# A nanobody against holo-[acyl-carrier-protein] synthase

The target, bacterial holo-[acyl-carrier-protein] synthase: MSPIGLGIDLVEVERIRDLLTKHGDRFKNRTFTPGEIAYCDACADPAMHYAARFAAKEAAAKALGTGLWAEGVDWKDIEVIREASGKPTLHLHGGAGLHAQNQGATRLLISLTHTKELAQAQVILA

The starting binder, a 114-residue nanobody: QVQLVESGGGLVQAGGSLRLSCAASGSADIRLRTGWYRQAPGKQRELVAAIHVLDRTYYADSVKGRFTLSRDNAKNTVYLQMNSLKPEDTAVYYCNVYDDKTYWGQGTQVTVSS

Computed backbone of the complex, before any changes:
């Protein structure tokens, strides 16, 4: 497996909490998939989990290069899915998937971590 | 319904400055993602600068250090300050807002004479 791209992102949990409080469903529905929303809202402190997924989308965008910033790439095209084991994986849809495929990527690796204050994601496109 | 109104374009000499504005109305929320694209005659539309949640920004390499994107959330308006303009910056500039889908303005012409 030869890495093609790498991205990392840090997100302040309280800034995400503020968006969730002030903009609620508008922020959620524009940024996250229904599956991501269902998972995060079921957690004791949803803001940490939304922050982690936002960081994942940013990190994936960085790993893709300019693809996420171009028209036709949606934040919902980058989806965090939890396996039954609890392990996070990334699924790319739509324009994000096409950009990864066009670069010859066959795998996405992701790691997530957080504290009460910060969420971090790292993505390797291979 | 979302309406985007661009303004601030015009004719300017090389080395000059212009400030573009994009005012969003209706249900639009510029806080999620707003960007400026440009299209010169015979070329594909290209992303120039973007700003989204948490004030994360992107600038195309061709404009870094010369263009500055900002927004005023109270006015639901995004600005593009364009300094040190070059003839190569001549294009129609479009703002867009990502909401439930991507919305585009009508465009504003920027012409930089040598």
């Amino acid at each position: 497996m030869s890495p093609i791209g790498l991205g990392i992102d840090l997100v302040e949990v309280e800034r995400i909490r503020d968006l969730l409080t002030k903009h609620g469903d508008r922020f959620k529905n524009r940024t996250f998939t229904p599956g991501e929303i269902a998972y995060c809202d079921a957690c004791a402190d949803p803001a940490m989990h939304y922050a982690a997924r936002f960081a994942a989308k940013e990190a994936a965008a960085k790993a893709l290069g300019t693809g996420l910033w171009a028209e036709g790439v949606d934040w919902k095209d980058i989806e965090v899915i939890r396996e039954a084991s609890g392990k996070p994986t990334l699924h790319l849809h739509g324009g994000a998937g096409l950009h990864a495929q066009n670069q010859g990527a066959t795998r996405l690796l992701i790691s997530l971590t957080h504290t009460k204050e910060l969420a971090q994601a790292q993505v390797i496109l291979a | 319904q979302v309406q985007l109104v661009e303004s601030g374009g015009g004719l300017v000499q090389a080395g000059g400055s212009l400030r573009l504005s994009c005012a969003a109305s209706g249900s639009a929320d510029i806080r999620l993602r707003t960007g400026w694209y440009r299209q010169a005659p015979g070329k594909q539309r290209e992303l120039v600068a973007a700003i989204h949640v948490l004030d994360r920004t992107y600038y195309a390499d061709s404009v870094k250090g010369r263009f500055t994107l900002s927004r005023d959330n109270a006015k639901n308006t995004v600005y593009l300050q364009m300094n040190s303009l070059k003839p190569e910056d001549t294009a129609v500039y479009y703002c867009n807002v990502y909401d439930d889908k991507t919305y585009w303005g009508q465009g504003t012409q920027v012409t930089v004479s040598s």

The site combined several kinds of chemistry. The target's helices presented basic R15, R26 and R30, acidic E58, and the nonpolar or ring-bearing L19, H23, F27, F54 and W75. A strand contributed D9, L10 and V11, and a loop from L68 to D74 carried W69.

Numbering is sequential along each chain and follows no antibody scheme. All structures and outcomes here were predicted by a structural model and remain unverified by experiment. Each mutant was made from, and compared with, the best design so far, called the working design.

## H52T

The binder's H52, in CDR2, hydrogen-bonded to target E58 and lay against W69 and W75. In the model, H52T appeared to impair binding. The mutant could not be placed reliably on the target, but threonine was plausibly too short to span the polar and aromatic partners of histidine.

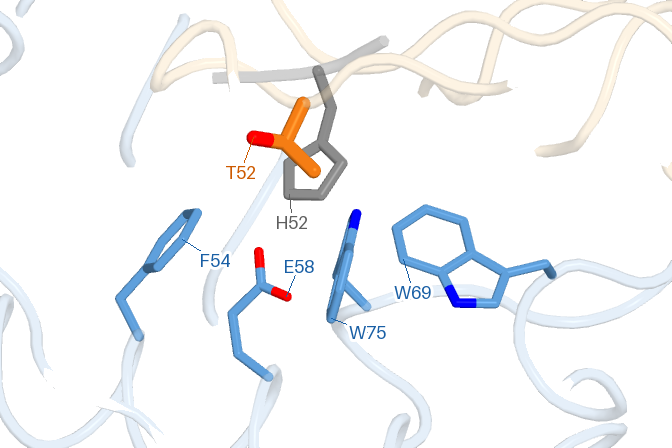
H52T near target F54, E58, W69 and W75, with the old side chain gray, the new one orange and target residues blue. Here and below, any dashes link polar atoms that lie close in one sampled model; only those that persist from model to model count as bonds in the text.

## L32F+L54A+D99Y

The binder's L32 (CDR1) rested on target F27 and R30, its L54 (CDR2) on R15, L19 and F54, and its D99 (CDR3) paired with R26 and R30. Carrying L32F+L54A+D99Y, the binder was predicted to bind far worse than the working design. No dependable pose emerged. Added bulk, lost nonpolar surface and lost charge were all possible causes.

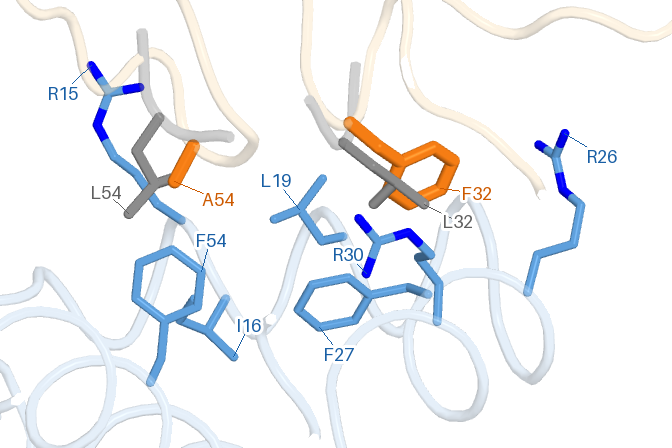
L54A and L32F with target R15, L19, F27, R30 and F54.

## H52S

Serine replaced the binder's histidine that linked target E58 with W69 and W75. In the H52S mutant, the predicted hold on the target was weaker, and the pose was again uncertain. Serine lacks threonine's branch, so the shared problem was more likely short reach than branching.

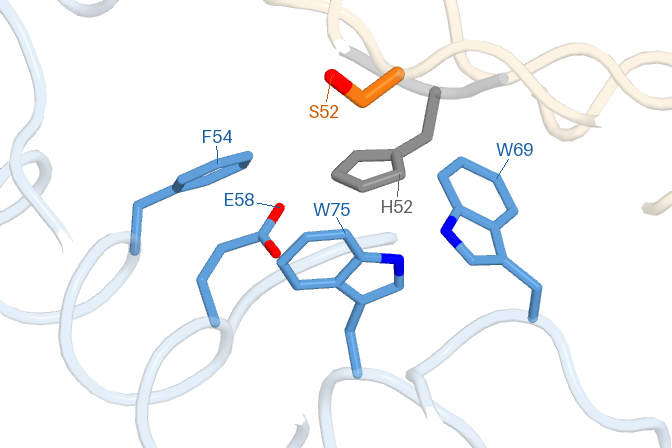
H52S beside target F54, E58, W69 and W75.

## D100V

The binder's D100, in CDR3, only grazed target R30. With D100V, predicted binding was comparable, and the mutation was not kept. V100 hydrogen-bonded to R30 through its backbone, while the binder's R31 lost its hydrogen bond to target H23. The aspartate's charge had apparently contributed little.

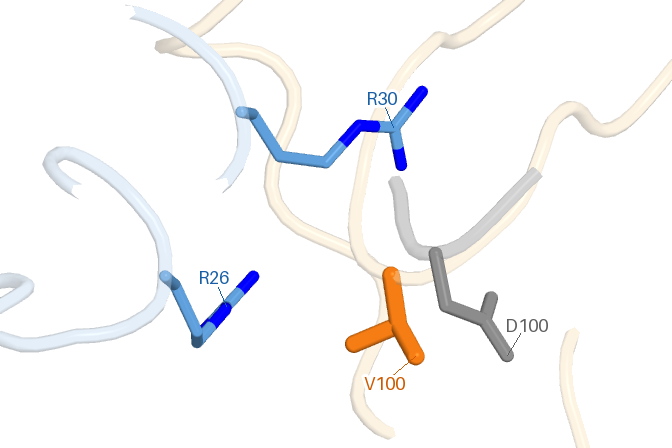
D100V near target R26 and R30, with the old binder laid onto the new pose.

## Y98R

The binder's Y98, in CDR3, made only glancing contact with target R30, D74 and W75. Y98R appeared to improve predicted binding and entered the working design. R98 formed a salt bridge with D74, suggesting that a long cationic side chain made better use of this acidic loop residue than the tyrosine had.

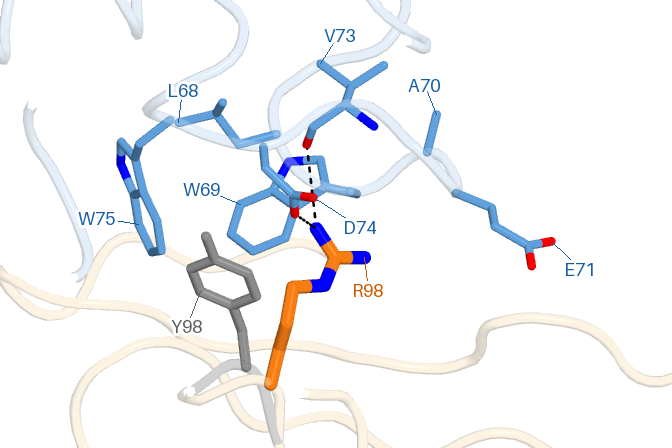
Y98R by the target loop from L68 to D74, and W75.

## H52N+Y58N+R98K

The binder's H52 bonded to target E58 and touched F54, W69 and W75. Its Y58 (CDR2) lay on W69, and its R98 paired with D74. Carrying H52N+Y58N+R98K, the binder was expected to bind worse than the working design.

N52 kept the E58 bond but touched only W69 among the aromatics, N58 stayed on W69, and K98 exchanged the salt bridge for a hydrogen bond to the backbone of target V73. Elsewhere, binder Y37 gained a bond to the W69 backbone, while binder R31 lost its bond to H23 and binder R56 its bridge to E58. No single mutation could be blamed.

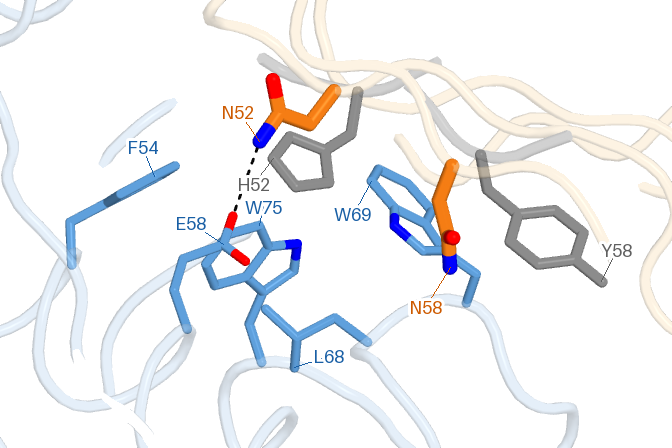
H52N and Y58N with target F54, E58, W69 and W75.

## T34A+H52N+R98K

The binder's T34, in CDR1, had no lasting target contact, whereas its H52 sat among the target's aromatics and E58, and its R98 engaged D74. In the T34A+H52N+R98K mutant, the modelled hold was weaker.

A34 likewise stayed clear of the target, N52 retained only the E58 bond, and K98 bonded to the backbone of target A70 and V73. Binder R56 again lost its bridge to E58. Suspicion fell on H52N and R98K, shared with the previous mutant, though neither was tested alone.

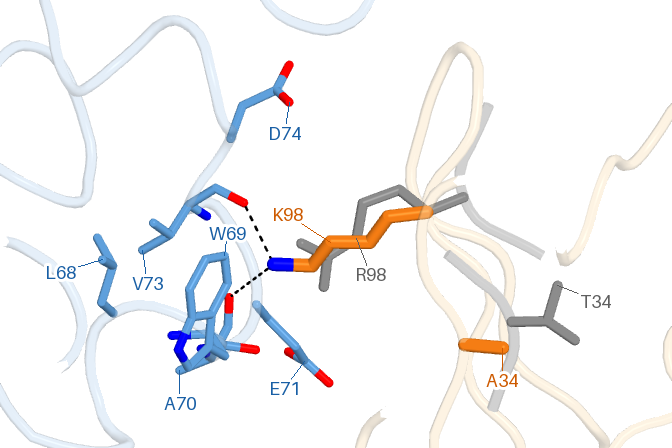
R98K and T34A with the target loop from L68 to D74.

## L32A+R56Y+D100Y

The binder's R56, in CDR2, formed salt bridges with target D9 and E58 and hydrogen-bonded to the L10 backbone. Its L32 covered target F27 and R30, and its D100 brushed R30. With L32A+R56Y+D100Y, binding was predicted to be far poorer, and no reliable pose was found. Removing a cation from between acidic residues was a plausible cause, though the other mutations may have contributed.

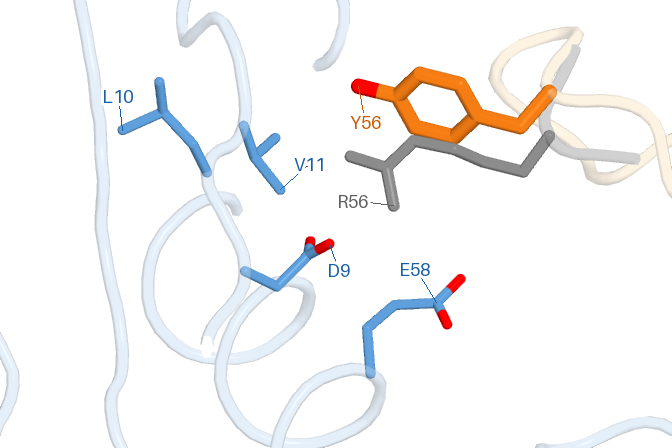
R56Y beside target D9, L10, V11 and E58.

## Y58N

The ring of the binder's Y58 leaned on target W69. Y58N alone appeared to leave predicted binding about the same and was not kept. N58 still touched W69, and new hydrogen bonds ran from binder Y37 and R98 to the backbone of that target loop. An aromatic ring seemed unnecessary here.

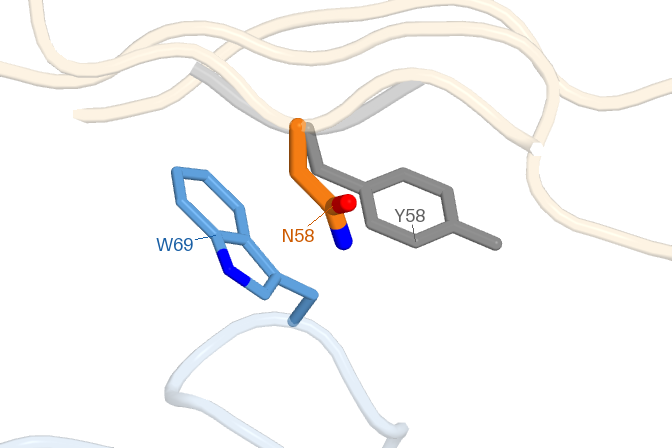
Y58N next to target W69.

## R31S

The binder's R31, in CDR1, both lay against target H23 and hydrogen-bonded to it. Carrying R31S, the binder was predicted to bind worse than the working design. S31 scarcely reached H23. Binder R33 gained contacts with target D74 and W75, but binder R56 lost its bridge to E58. Serine probably offered too little surface to the histidine ring.

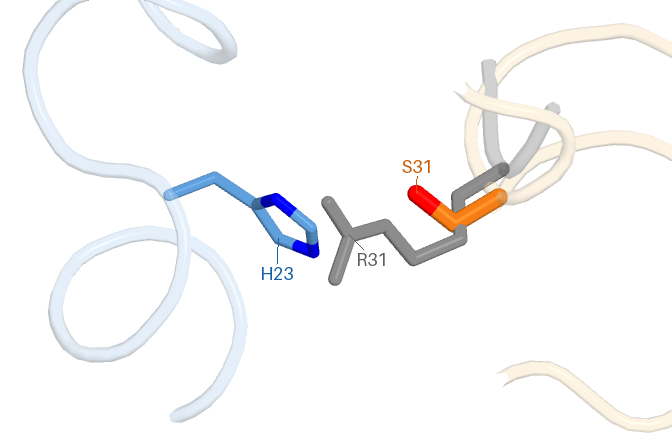
R31S next to target H23.

## S27E

The binder's S27, in CDR1, hydrogen-bonded through its backbone to target R26. In the S27E mutant, the computed hold was weaker. The backbone bond survived, but the glutamate formed no salt bridge, and binder D29 lost contact with R26. A nearby opposite charge did not guarantee a pairing, and the loop may have been disturbed instead.

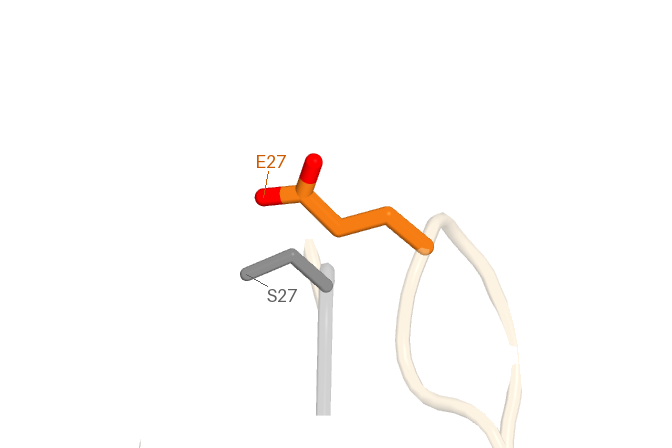
S27E, with no target residue close enough to be drawn.

## R56L

Leucine replaced the binder's arginine that engaged target D9, E58 and the L10 backbone. With R56L, predicted binding was far poorer, and the binder found no convincing pose. This single mutation isolated the importance of R56, most likely because a hydrocarbon side chain can neither balance carboxylates nor donate hydrogen bonds.

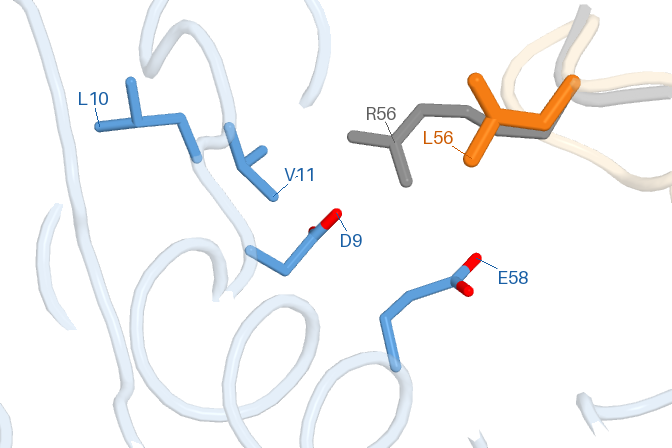
R56L near target D9, L10, V11 and E58, with the mutant laid onto the earlier design's pose.

## R31I

Isoleucine replaced the binder's R31, which had offered target H23 both surface and a hydrogen bond. In the model, R31I appeared to improve binding, and it joined Y98R in the working design.

I31 rested on H23 without the hydrogen bond. Binder D100 settled against target R30, and binder D29 left R26. Binder R33 gained contacts with D74 and W75, but it had also done so with serine at position 31. The likelier distinction was isoleucine's nonpolar bulk.

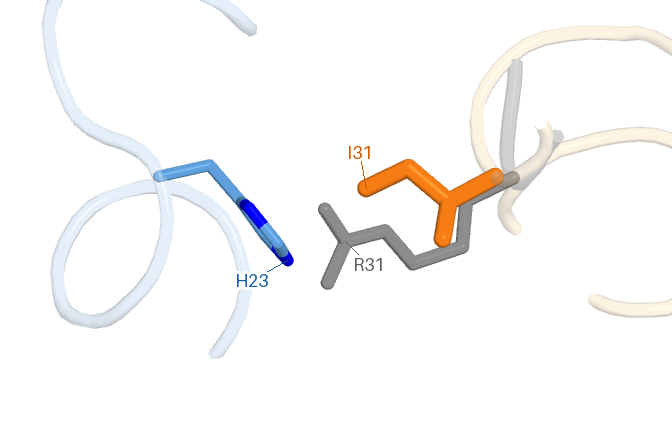
R31I against target H23.

## Y58N

In the working design with I31, the binder's Y58 still lay on target W69. Carrying Y58N, the binder was expected to bind much like the working design, which therefore stayed unchanged. N58 preserved the W69 contact, again suggesting that the ring was dispensable.

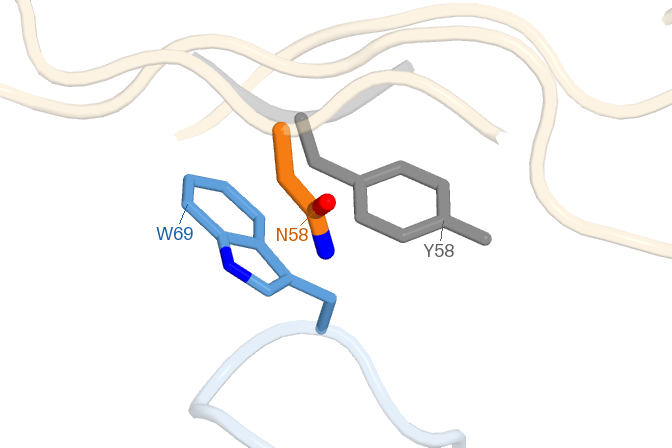
Y58N alongside target W69.

## H52N+Y58N+R98K

This combination was now made alongside I31. Beforehand, the binder's H52 contacted target F54, E58, W69 and W75, its Y58 touched W69, and its R98 bridged to D74. In the H52N+Y58N+R98K mutant, the predicted hold was stronger, and all three mutations were carried forward.

N52 and N58 touched W69, and K98 lay against D74. Target E58 lost its bonds to binder positions 52 and 56. Meanwhile, CDR1 changed partners: binder D29 met target R26 and formed a salt bridge with R30, binder I30 took over H23 from I31, and binder S27 released R26.

The same mutations had been unfavorable with R31, so their value depended on position 31. A better-seated CDR1 may have outweighed the lost bonds, although the contacts did not show which mutation was responsible.

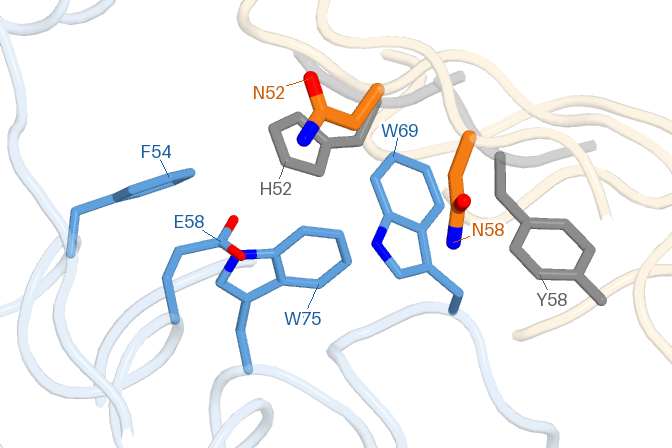
H52N and Y58N among target F54, E58, W69 and W75.

## R56M

The binder's R56 still paired with target D9 and bonded to the L10 backbone. With R56M, binding was predicted to be far poorer. M56 moved against target V11 and the whole pose shifted. Binder R33 and Y37 lost their bonds to the backbone of target L68 and W69, and binder R45 lost its salt bridge to E71. As with leucine, nonpolar contact apparently could not replace arginine's polar anchoring.

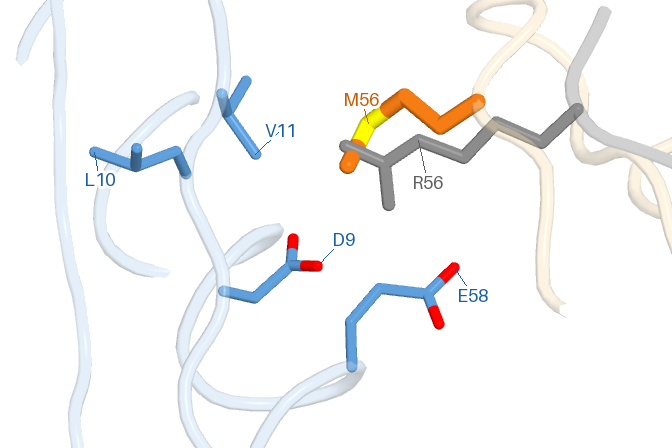
R56M with target D9, L10, V11 and E58.

## A50G

The methyl group of the binder's A50, in CDR2, sat against target W69. In the model, A50G appeared to impair binding severely. G50 hardly reached W69. Binder N52 regained its bond to E58, but binder D29 lost its bridge to target R30, and binder I30 left H23 and F27. Glycine probably left a gap beside the indole and may also have loosened the backbone.

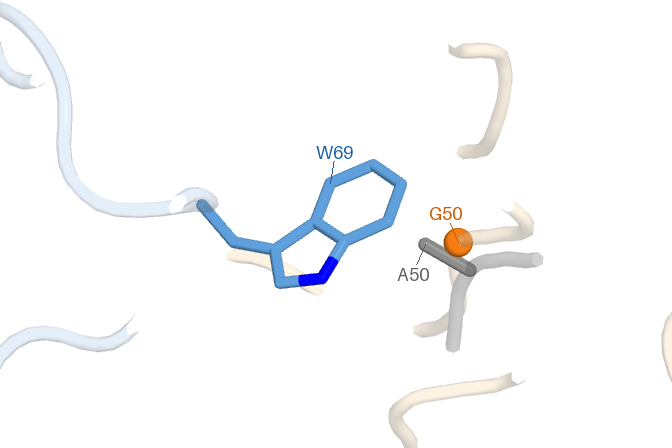
A50G beside target W69.

## D29Q+I30S+R56K

The binder's D29 touched target R26 and paired with R30, its I30 lay on H23, F27 and R30, and its R56 engaged D9 and L10. Carrying D29Q+I30S+R56K, the binder was predicted to bind far worse than the working design.

Q29 merely skimmed H23 and R26, and S30 kept only H23. K56 preserved the arginine's contacts, and binder K98 and D99 gained salt bridges to D74 and R26, respectively. This pointed to the loss of charge and bulk in CDR1, though lysine was not tested separately.

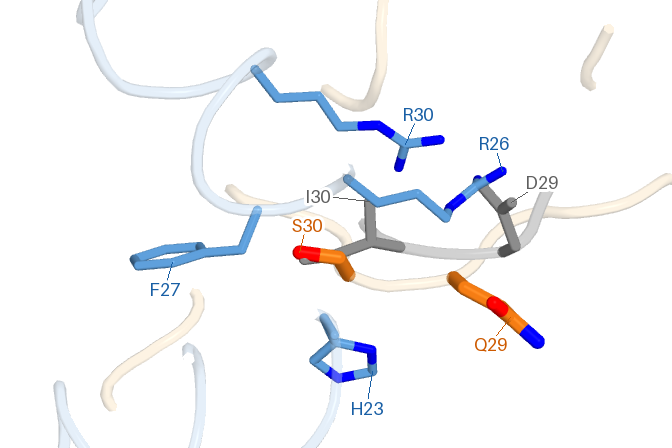
I30S and D29Q with target H23, R26, F27 and R30.

## What the target wanted from a binder

The best design overall carried R31I+H52N+Y58N+Y98K: QVQLVESGGGLVQAGGSLRLSCAASGSADIILRTGWYRQAPGKQRELVAAINVLDRTNYADSVKGRFTLSRDNAKNTVYLQMNSLKPEDTAVYYCNVKDDKTYWGQGTQVTVSS

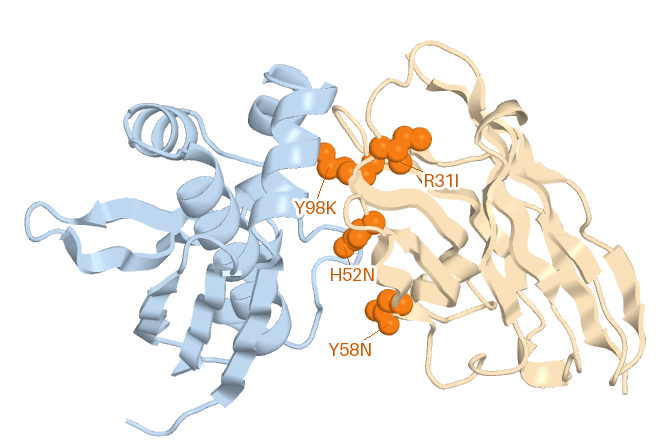
The final complex, with the target pale blue, the binder pale orange and side chains that differ from the start as orange spheres.

This design was predicted to bind far better than the starting nanobody, with a confidently modelled interface.

The predictions favored arginine at binder position 56, facing target D9 and the L10 backbone, and a close fit around target W69. There the binder's A50 supplied a methyl group that glycine could not replace, supported by R33, Y37, N52 and N58. Position 58 accepted tyrosine or asparagine. Along the same target loop, binder R45 paired with E71, and a long basic residue at binder position 98 suited D74.

On the target's helices, the favored design placed acidic D29 and D99 against R30, nonpolar I30 and L32 around H23, F27, R30 and W75, and V53 and L54 against F54. Most of these were varied only in groups or not at all, so their individual roles were less certain. At binder position 31, isoleucine was preferred to arginine or serine.

The predictions argued against uncharged residues at binder position 56, glycine at 50, serine or threonine at 52, and glutamate at 27. They favored H52N+Y58N+R98K only once I31 was in place, so a combination rejected in one design could merit another test in the next.